# A nanobody against a TonB-dependent receptor

The binder covers a surface made mostly of loops on a TonB-dependent outer membrane receptor from Alphaproteobacteria. One loop presents a proline, an aspartate and a valine. Another runs from an arginine through a leucine into a string of prolines, and a helix borders the patch.

Target sequence: MVSAALPAVAGGQSTVPSQTQQIVYDIPAESLAAALKAYAEASGVQVLYETALTDGQRSAAVKGKLAPDIALQMLLAGSGLISRHTDVDAVAILPAPRAETAAAMPQVPPDARFLGALQAGLLDTLCRSDETRPGAYHVGVQFWIAPDGVVQRSALLGSTGEPRRDAALAGALGTIAIRALPPPGMGQPVTLIITPRSPAEGDECGGR

Starting nanobody (VHH): EVQLVESGGGLVQAGGSLRLSCVASGIITDDTRLAWYRQPPGNERDWVATIFDDQTRYADSVKGRFTVSRDNAKNTLYLQMNSLEPEDTATYYCWDGDRKIWGQGTLVTVSS

This is the structural model for those sequences.
Amino acid sequence: MVSAALPAVAGGQSTVPSQTQQIVYDIPAESLAAALKAYAEASGVQVLYETALTDGQRSAAVKGKLAPDIALQMLLAGSGLISRHTDVDAVAILPAPRAETAAAMPQVPPDARFLGALQAGLLDTLCRSDETRPGAYHVGVQFWIAPDGVVQRSALLGSTGEPRRDAALAGALGTIAIRALPPPGMGQPVTLIITPRSPAEGDECGGR
Amino acid sequence: EVQLVESGGGLVQAGGSLRLSCVASGIITDDTRLAWYRQPPGNERDWVATIFDDQTRYADSVKGRFTVSRDNAKNTLYLQMNSLEPEDTATYYCWDGDRKIWGQGTLVTVSS
Repeated sequence: MVSAALPAVAGGQSTVPSQTQQIVYDIPAESLAAALKAYAEASGVQVLYETALTDGQRSAAVKGKLAPDIALQMLLAGSGLISRHTDVDAVAILPAPRAETAAAMPQVPPDARFLGALQAGLLDTLCRSDETRPGAYHVGVQFWIAPDGVVQRSALLGSTGEPRRDAALAGALGTIAIRALPPPGMGQPVTLIITPRSPAEGDECGGR
Repeated sequence: EVQLVESGGGLVQAGGSLRLSCVASGIITDDTRLAWYRQPPGNERDWVATIFDDQTRYADSVKGRFTVSRDNAKNTLYLQMNSLEPEDTATYYCWDGDRKIWGQGTLVTVSS
């Protein structure tokens, strides 16, 4: 029996993101896509975005001991982008609403509902197999998604460090069920950065 | 196993209307992703419209002219096509995005 080993902090960890927990960052000013990957790896927060939002963007440098949400706000400073949680350990990167009359821009970015549904479908799929189960690897993935919400194509951005896992992921990513339709005019591909969840947040697949 | 059968295609004059139907041999629900695609002569298959739950989406070329709907009790997907133009001439296909199956198509010809 392990009853004496259980921590007494279940309530705080189950409902509140670890946004007050400070983490040391040392992310140089660089392409925004690379900075978001470095952020995800350091923070244990998955990051989701329409890939084109990062085209030609560079991040501010982020150095210091910071809460994950603060570090991300600093990383996005000056980009016209904001973050919005889709899960305790996942954020969508979106155009800022108050880039306001820029709302006359022709392209509508993906909304948080769709990206949240994509992230949830990803977890449902990857948690079904020990080979693909999150928690032990970092990898970027890209999705080309049909207007009916079906994944048409996926790609790994690099390797998880294990060829068998890479192959299993490639097969599994094409089977993701997304329980929302893409926003009108959504750009393709969508990038998602898979990263192990912070140990304080518990198992990514809890109950899955 | 499950099959989709389109009907309602035909010859229509520009400015006219047609209603396409797609009957599924299996159960459809609000959770079934259903879409219309079209393939113009000599061209690739293009997305037209999608319905999923209470959400609908349309290609820019048909927005405001076409309406997708369904009747789950009849296992039927519809496409109401208004203000038809010669550029709408195509074979129209029903698509079930969950089962990943196509219908056989119904030809729509819009004459000037």

Residues are numbered sequentially along each chain, not by an antibody scheme. All structures here are predicted, and every statement about binding is computed from them rather than measured.

In the starting model, the binder's T50, F52, Q55 and R57, all in CDR2, gather around target L181. In CDR1, D31 forms a salt bridge with target R179, and R33 hydrogen bonds to the backbone of target D148 and I178. Framework W47 rests on target P147, and W95 in CDR3 hydrogen bonds to target D148. Each variant is made from the template, meaning the best design so far, and is compared with it. All swaps are in the binder.

## 1. T50S

Once T50S is made, the binder is predicted to grip the target far more tightly. In CDR2, serine keeps threonine's packing against target D148 and L181 and adds a hydrogen bond to the backbone of target P147. Losing the methyl group may let the hydroxyl settle closer to that loop. Although binder R33 gives up its bond to the target's D148 backbone, this variant becomes the template.

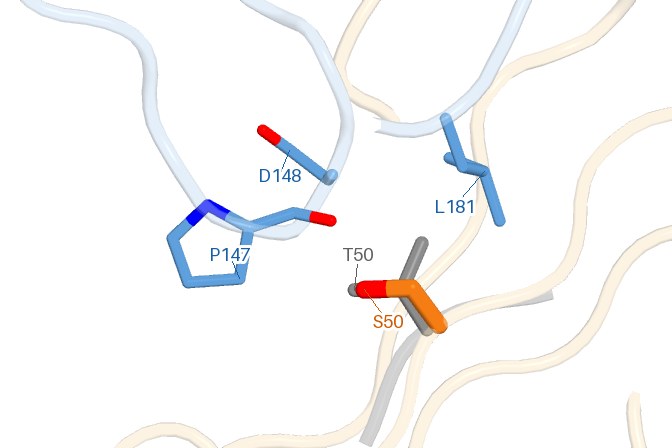
T50S beside target P147, D148 and L181, with the old side chain gray, the new one orange and target residues blue. The close-ups each come from a single predicted structure, whose polar contacts are dashed; the description keeps to bonds found in a majority of the models.

## 2. D54P+R57F+K100L

Predicted binding deteriorates sharply after D54P+R57F+K100L. In the template, D54 in CDR2 pairs with target R113, R57 bonds to the backbone of target L181 and P182, and K100 in CDR3 grazes target V150 and G174. The new side chains cannot supply those polar bonds, but the variant has no reliable placement on the target, so the cause is uncertain. The template stays.

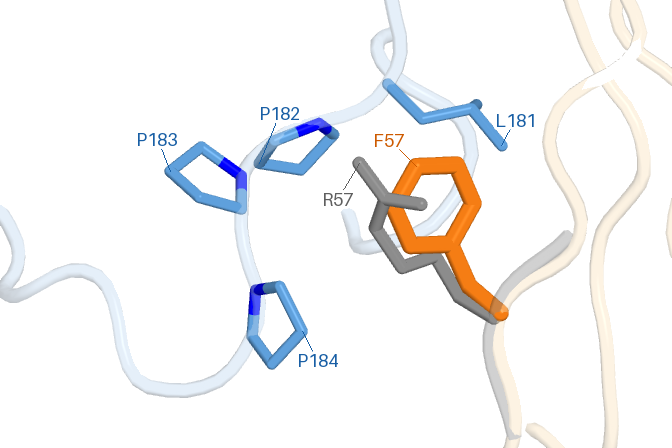
R57F laid onto the template's pose, with target L181, P182, P183 and P184.

## 3. I51P+D54N+K100L

With I51P+D54N+K100L, affinity is expected to fall steeply, and no convincing complex forms in the model. Binder I51 only brushes target L181, but proline there could distort the strand leading into CDR2. Asparagine at 54 removes the charge facing target R113, while K100L changes a marginal contact. These effects cannot be separated, and no swap is kept.

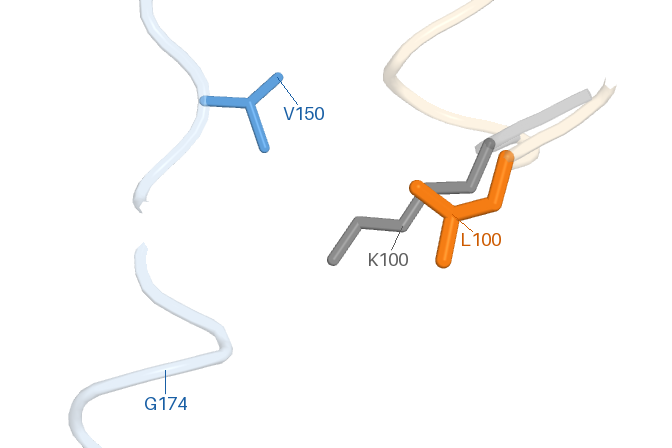
K100L laid onto the template's pose, with target V150 and G174.

## 4. R33K+R57F+G97R

R33K+R57F+G97R is predicted to be highly detrimental and is dropped. The template's R33 lies against target G149 and V150 and bonds to the I178 backbone, which the shorter lysine may not reach. R57F removes another hydrogen bond donor, and G97R puts bulk where CDR3 skims target D148 and V150. With the variant's position unresolved, these remain possible explanations only.

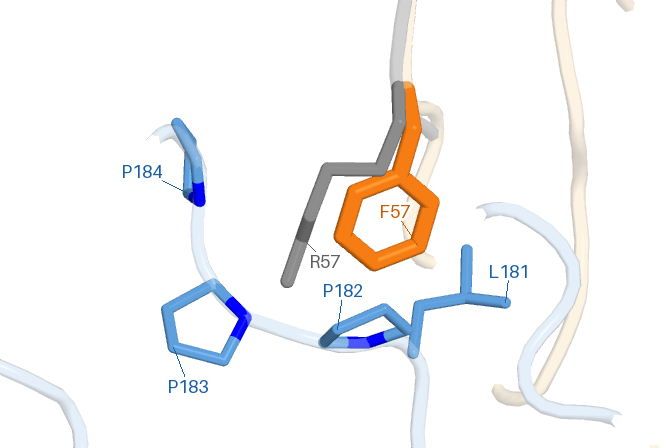
R57F superimposed on the template's pose, beside target L181, P182, P183 and P184.

## 5. R33I+R57F

The R33I+R57F variant is severely impaired in modelled binding. Both binder arginines hold target backbone, R33 at I178 and R57 at L181 and P182. Hydrocarbon side chains cannot donate hydrogen bonds, which may be why this variant finds no dependable binding mode. The template still carries T50S alone.

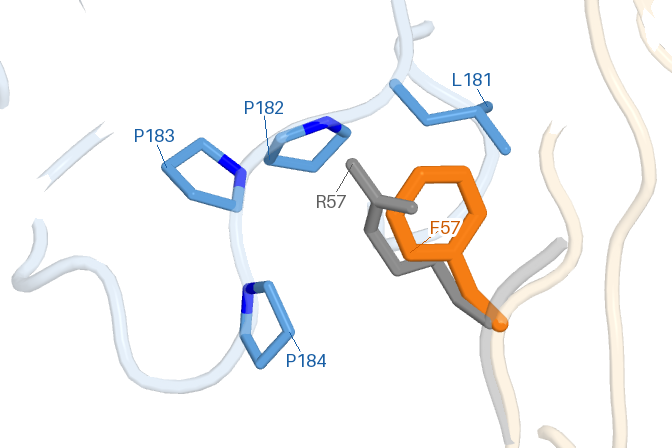
R57F placed on the template's pose, near target L181, P182, P183 and P184.

## 6. D31S+Q55K+R57T

Owing to D31S+Q55K+R57T, the complex is predicted to weaken greatly, and the swaps are discarded. Serine at 31 lacks the charge that pairs with target R179. Binder Q55 bonds to the target's L181 backbone and lies against R113, which might repel a lysine. Threonine at 57 is probably too short to reach as arginine does. The model is too uncertain to show any replacement contacts.

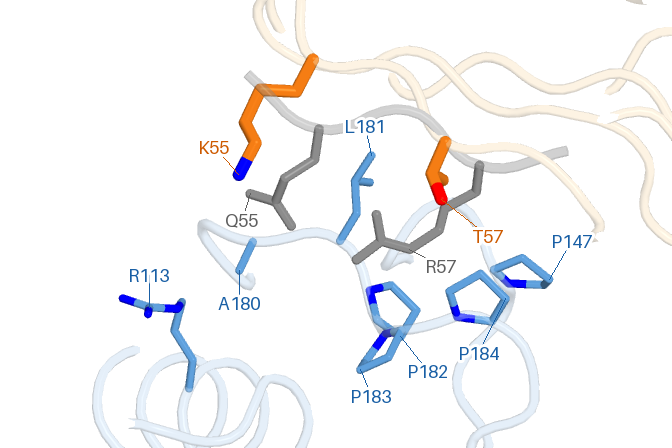
R57T and Q55K with target R113, P147, A180, L181, P182, P183 and P184.

## 7. D31E+G97A

Once D31E+G97A is made, the binder is expected to hold the target more tightly. Position 31 trades its salt bridge with target R179 for a backbone hydrogen bond, and A97, like glycine, only skims target D148 and V150. Elsewhere, binder K100 settles onto target V150, binder S50 stops packing against target D148, and binder R33 comes close to the like charge of target R179. These mixed changes do not clearly explain the gain. Both swaps enter the template.

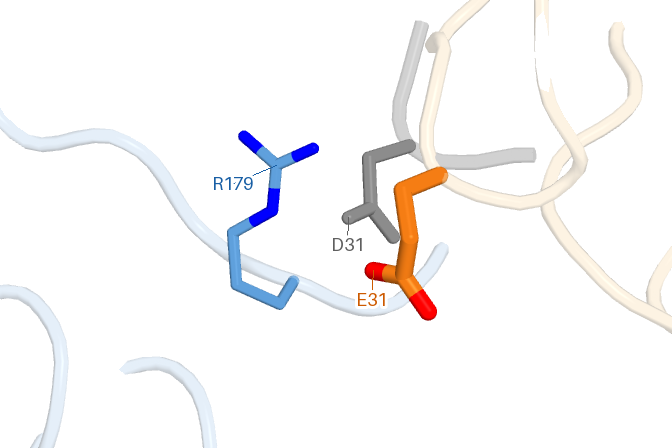
D31E beside target R179.

## 8. R33K+S50L

Computed binding deteriorates badly after R33K+S50L, leaving no trustworthy pose. Binder R33 now bonds to the backbone of target G149, and lysine would retain its positive charge near target R179. Leucine at 50 removes the hydroxyl that bonds to target P147 and may crowd the space beside L181. Neither swap is kept.

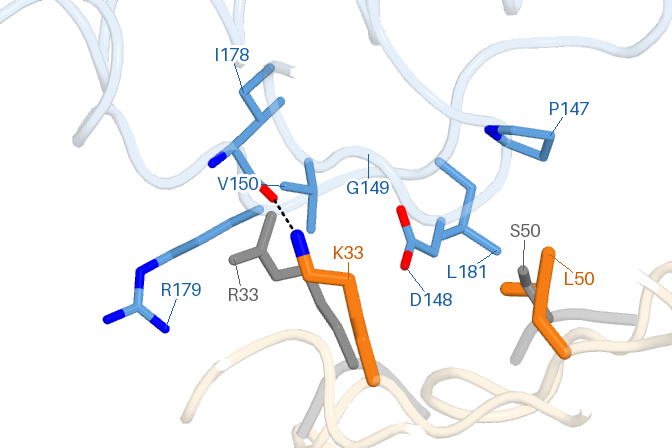
R33K and S50L with target P147, D148, G149, V150, I178, R179 and L181.

## 9. R33H+R57N+A97H

With R33H+R57N+A97H, predicted affinity decreases. H33 bonds to the backbone of target D148 instead of G149 and touches L181. N57 bonds to the backbone of target P147 and P182 but no longer reaches P184, and H97 only grazes target V150. Meanwhile, binder S50 loses its bond to target P147, and binder W95 loses its hold on target D148. These indirect losses may outweigh the new bonds, and the template stands.

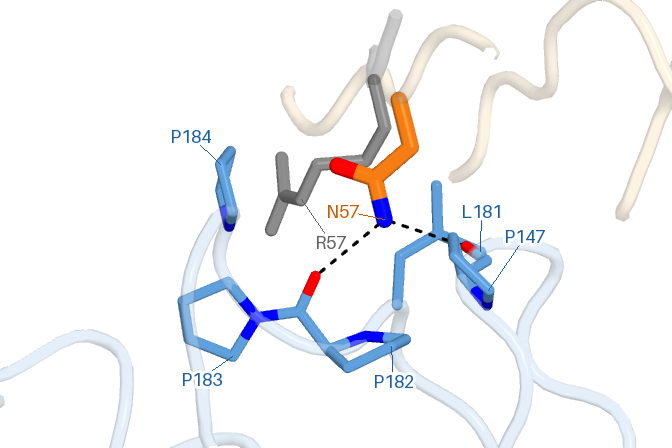
R57N with target P147, L181, P182, P183 and P184.

## 10. R57F

Applied alone, R57F is predicted to be roughly neutral. Arginine's bonds to the backbone of target L181 and P182 disappear, while the phenyl ring lies along L181, P182, P183 and P184. Binder A97 also comes to rest on target D148. Aromatic rings sit well against prolines, so the added packing plausibly offsets the lost bonds. The template keeps R57.

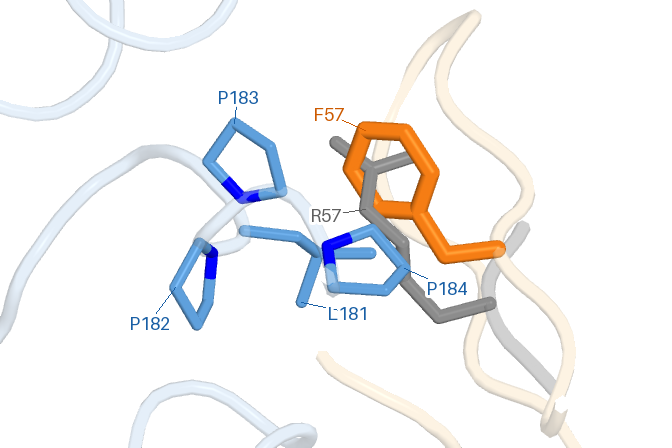
R57F with target L181, P182, P183 and P184.

## 11. S50G+D54G+R57E

The S50G+D54G+R57E variant is heavily impaired in predicted binding and is set aside. The glycines remove the hydroxyl facing target P147 and the charge facing target R113, and may loosen CDR2. Glutamate at 57 cannot donate bonds to the target's backbone carbonyls at L181 and P182. No credible complex emerges to show which matters most.

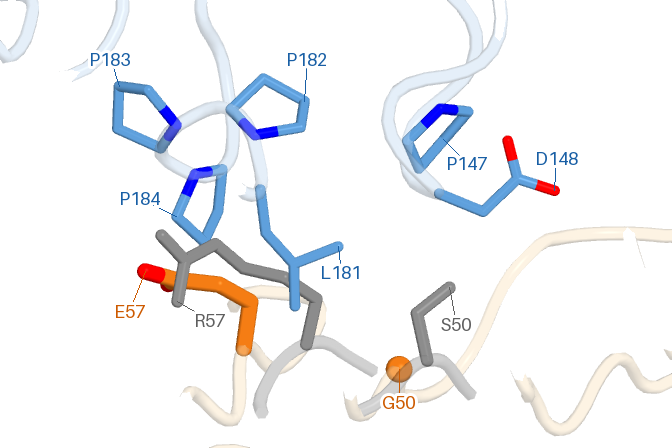
R57E and S50G with target P147, D148, L181, P182, P183 and P184.

## 12. R33I+T56I+R57F

Owing to R33I+T56I+R57F, the modelled complex strengthens, and this variant becomes the template. I33 gives up the bond to target G149 and packs against target R179, probably relieving charge repulsion. F57 covers target L181 through P184, and binder A97 meets target D148. Position 56 in CDR2 has no lasting target contact before or after.

R33I+R57F fares very poorly in variant 5, which lacks D31E, G97A and T56I. The pair's value therefore seems to depend on one or more of those swaps.

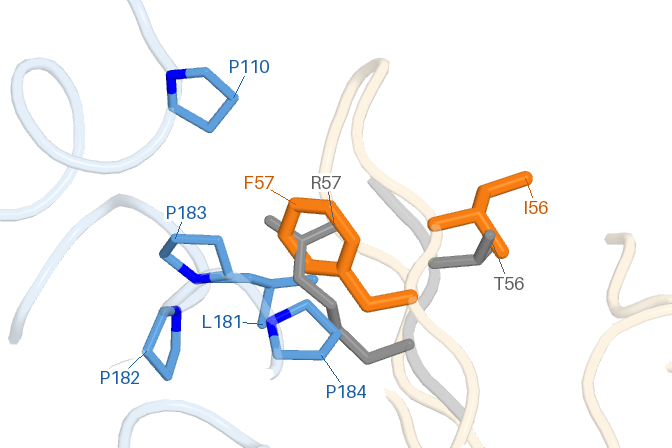
R57F and T56I with target P110, L181, P182, P183 and P184.

## 13. A97Y

Once A97Y is made, the binder is predicted to grip more loosely. Alanine sits against target D148, whereas tyrosine lies on G149 and V150. Binder S50 loses its bond to target P147, and binder K100 leaves target V150, suggesting that the large ring displaces its neighbours from this loop. A97 stays.

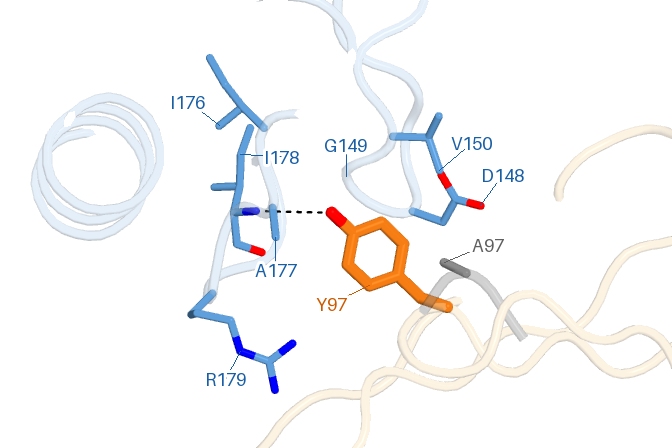
A97Y with target D148, G149, V150, I176, A177, I178 and R179.

## 14. I33L+D54K

Modelled binding deteriorates drastically after I33L+D54K, so the template is retained. Leucine reshapes the contact with target R179, and lysine at 54 puts a positive charge where aspartate pairs with target R113. Charge reversal is the likelier culprit, but the swaps come together and the variant cannot be placed reliably.

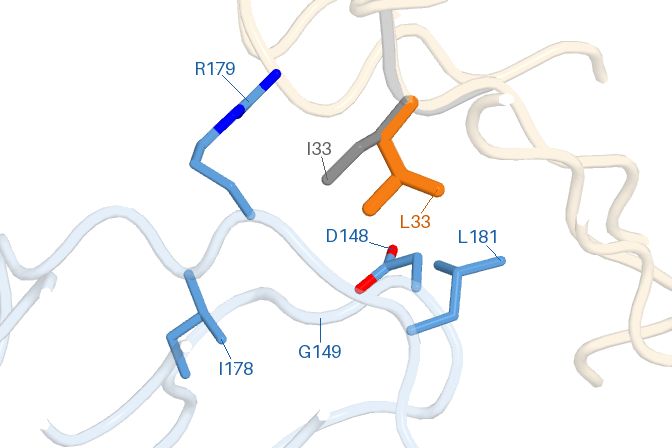
I33L laid onto the template's pose, with target D148, G149, I178, R179 and L181.

## 15. K100V

With K100V, affinity is expected to decrease. Lysine's long side chain reaches from CDR3 to rest on target V150, while valine makes no persistent contact. Reach appears to matter more here than hydrophobicity alone, and K100 stays.

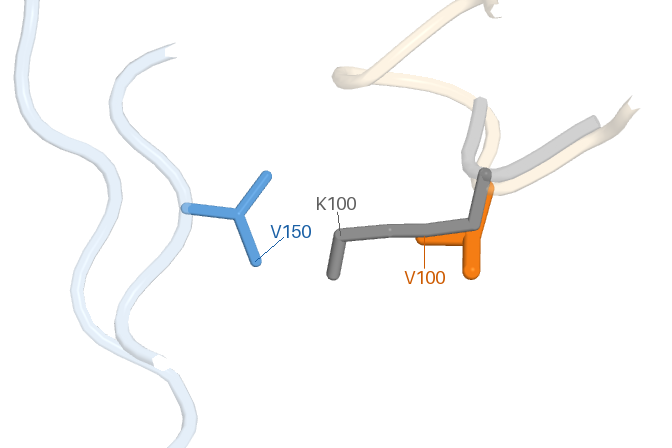
K100V beside target V150.

## What the target wants

The best design is variant 12, which carries D31E+R33I+S50 in place of T50, together with T56I+R57F+G97A. It is predicted to bind far better than the starting nanobody.

Final sequence: EVQLVESGGGLVQAGGSLRLSCVASGIITDETILAWYRQPPGNERDWVASIFDDQIFYADSVKGRFTVSRDNAKNTLYLQMNSLEPEDTATYYCWDADRKIWGQGTLVTVSS

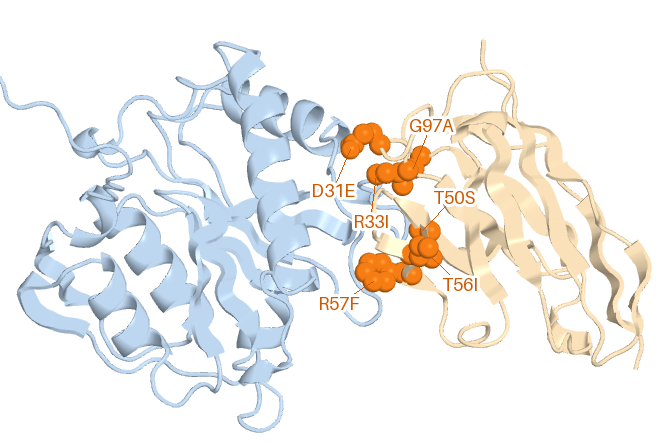
The whole final complex, with the target pale blue, the binder pale orange and side chains that differ from the start as orange spheres.

The predictions favor a CDR2 that wraps target L181, with aromatic F52 along target R179 to L181 and Q55 bonding to the backbone. At binder position 57, phenylalanine on the prolines and arginine on the backbone serve about equally. Position 50 favors a small hydroxyl that reaches target P147, and T50S is the only gain traced to a single swap.

Around this core, the predictions favor acidic side chains facing the target's arginines: binder D53 and D54 at R113, and binder D98 at R179. Binder E31 and nonpolar I33 also meet R179, though isoleucine succeeds only alongside other swaps. On the other loop, binder W47 covers target P147, binder Y37 and W95 hydrogen bond to target D148, small A97 fits beside that aspartate, and long K100 reaches target V150.

The predictions disfavor a bulky residue at binder position 97 and a short one at 100. Every variant that replaces D54 or S50 also does far worse, although each carries other swaps that may share the blame.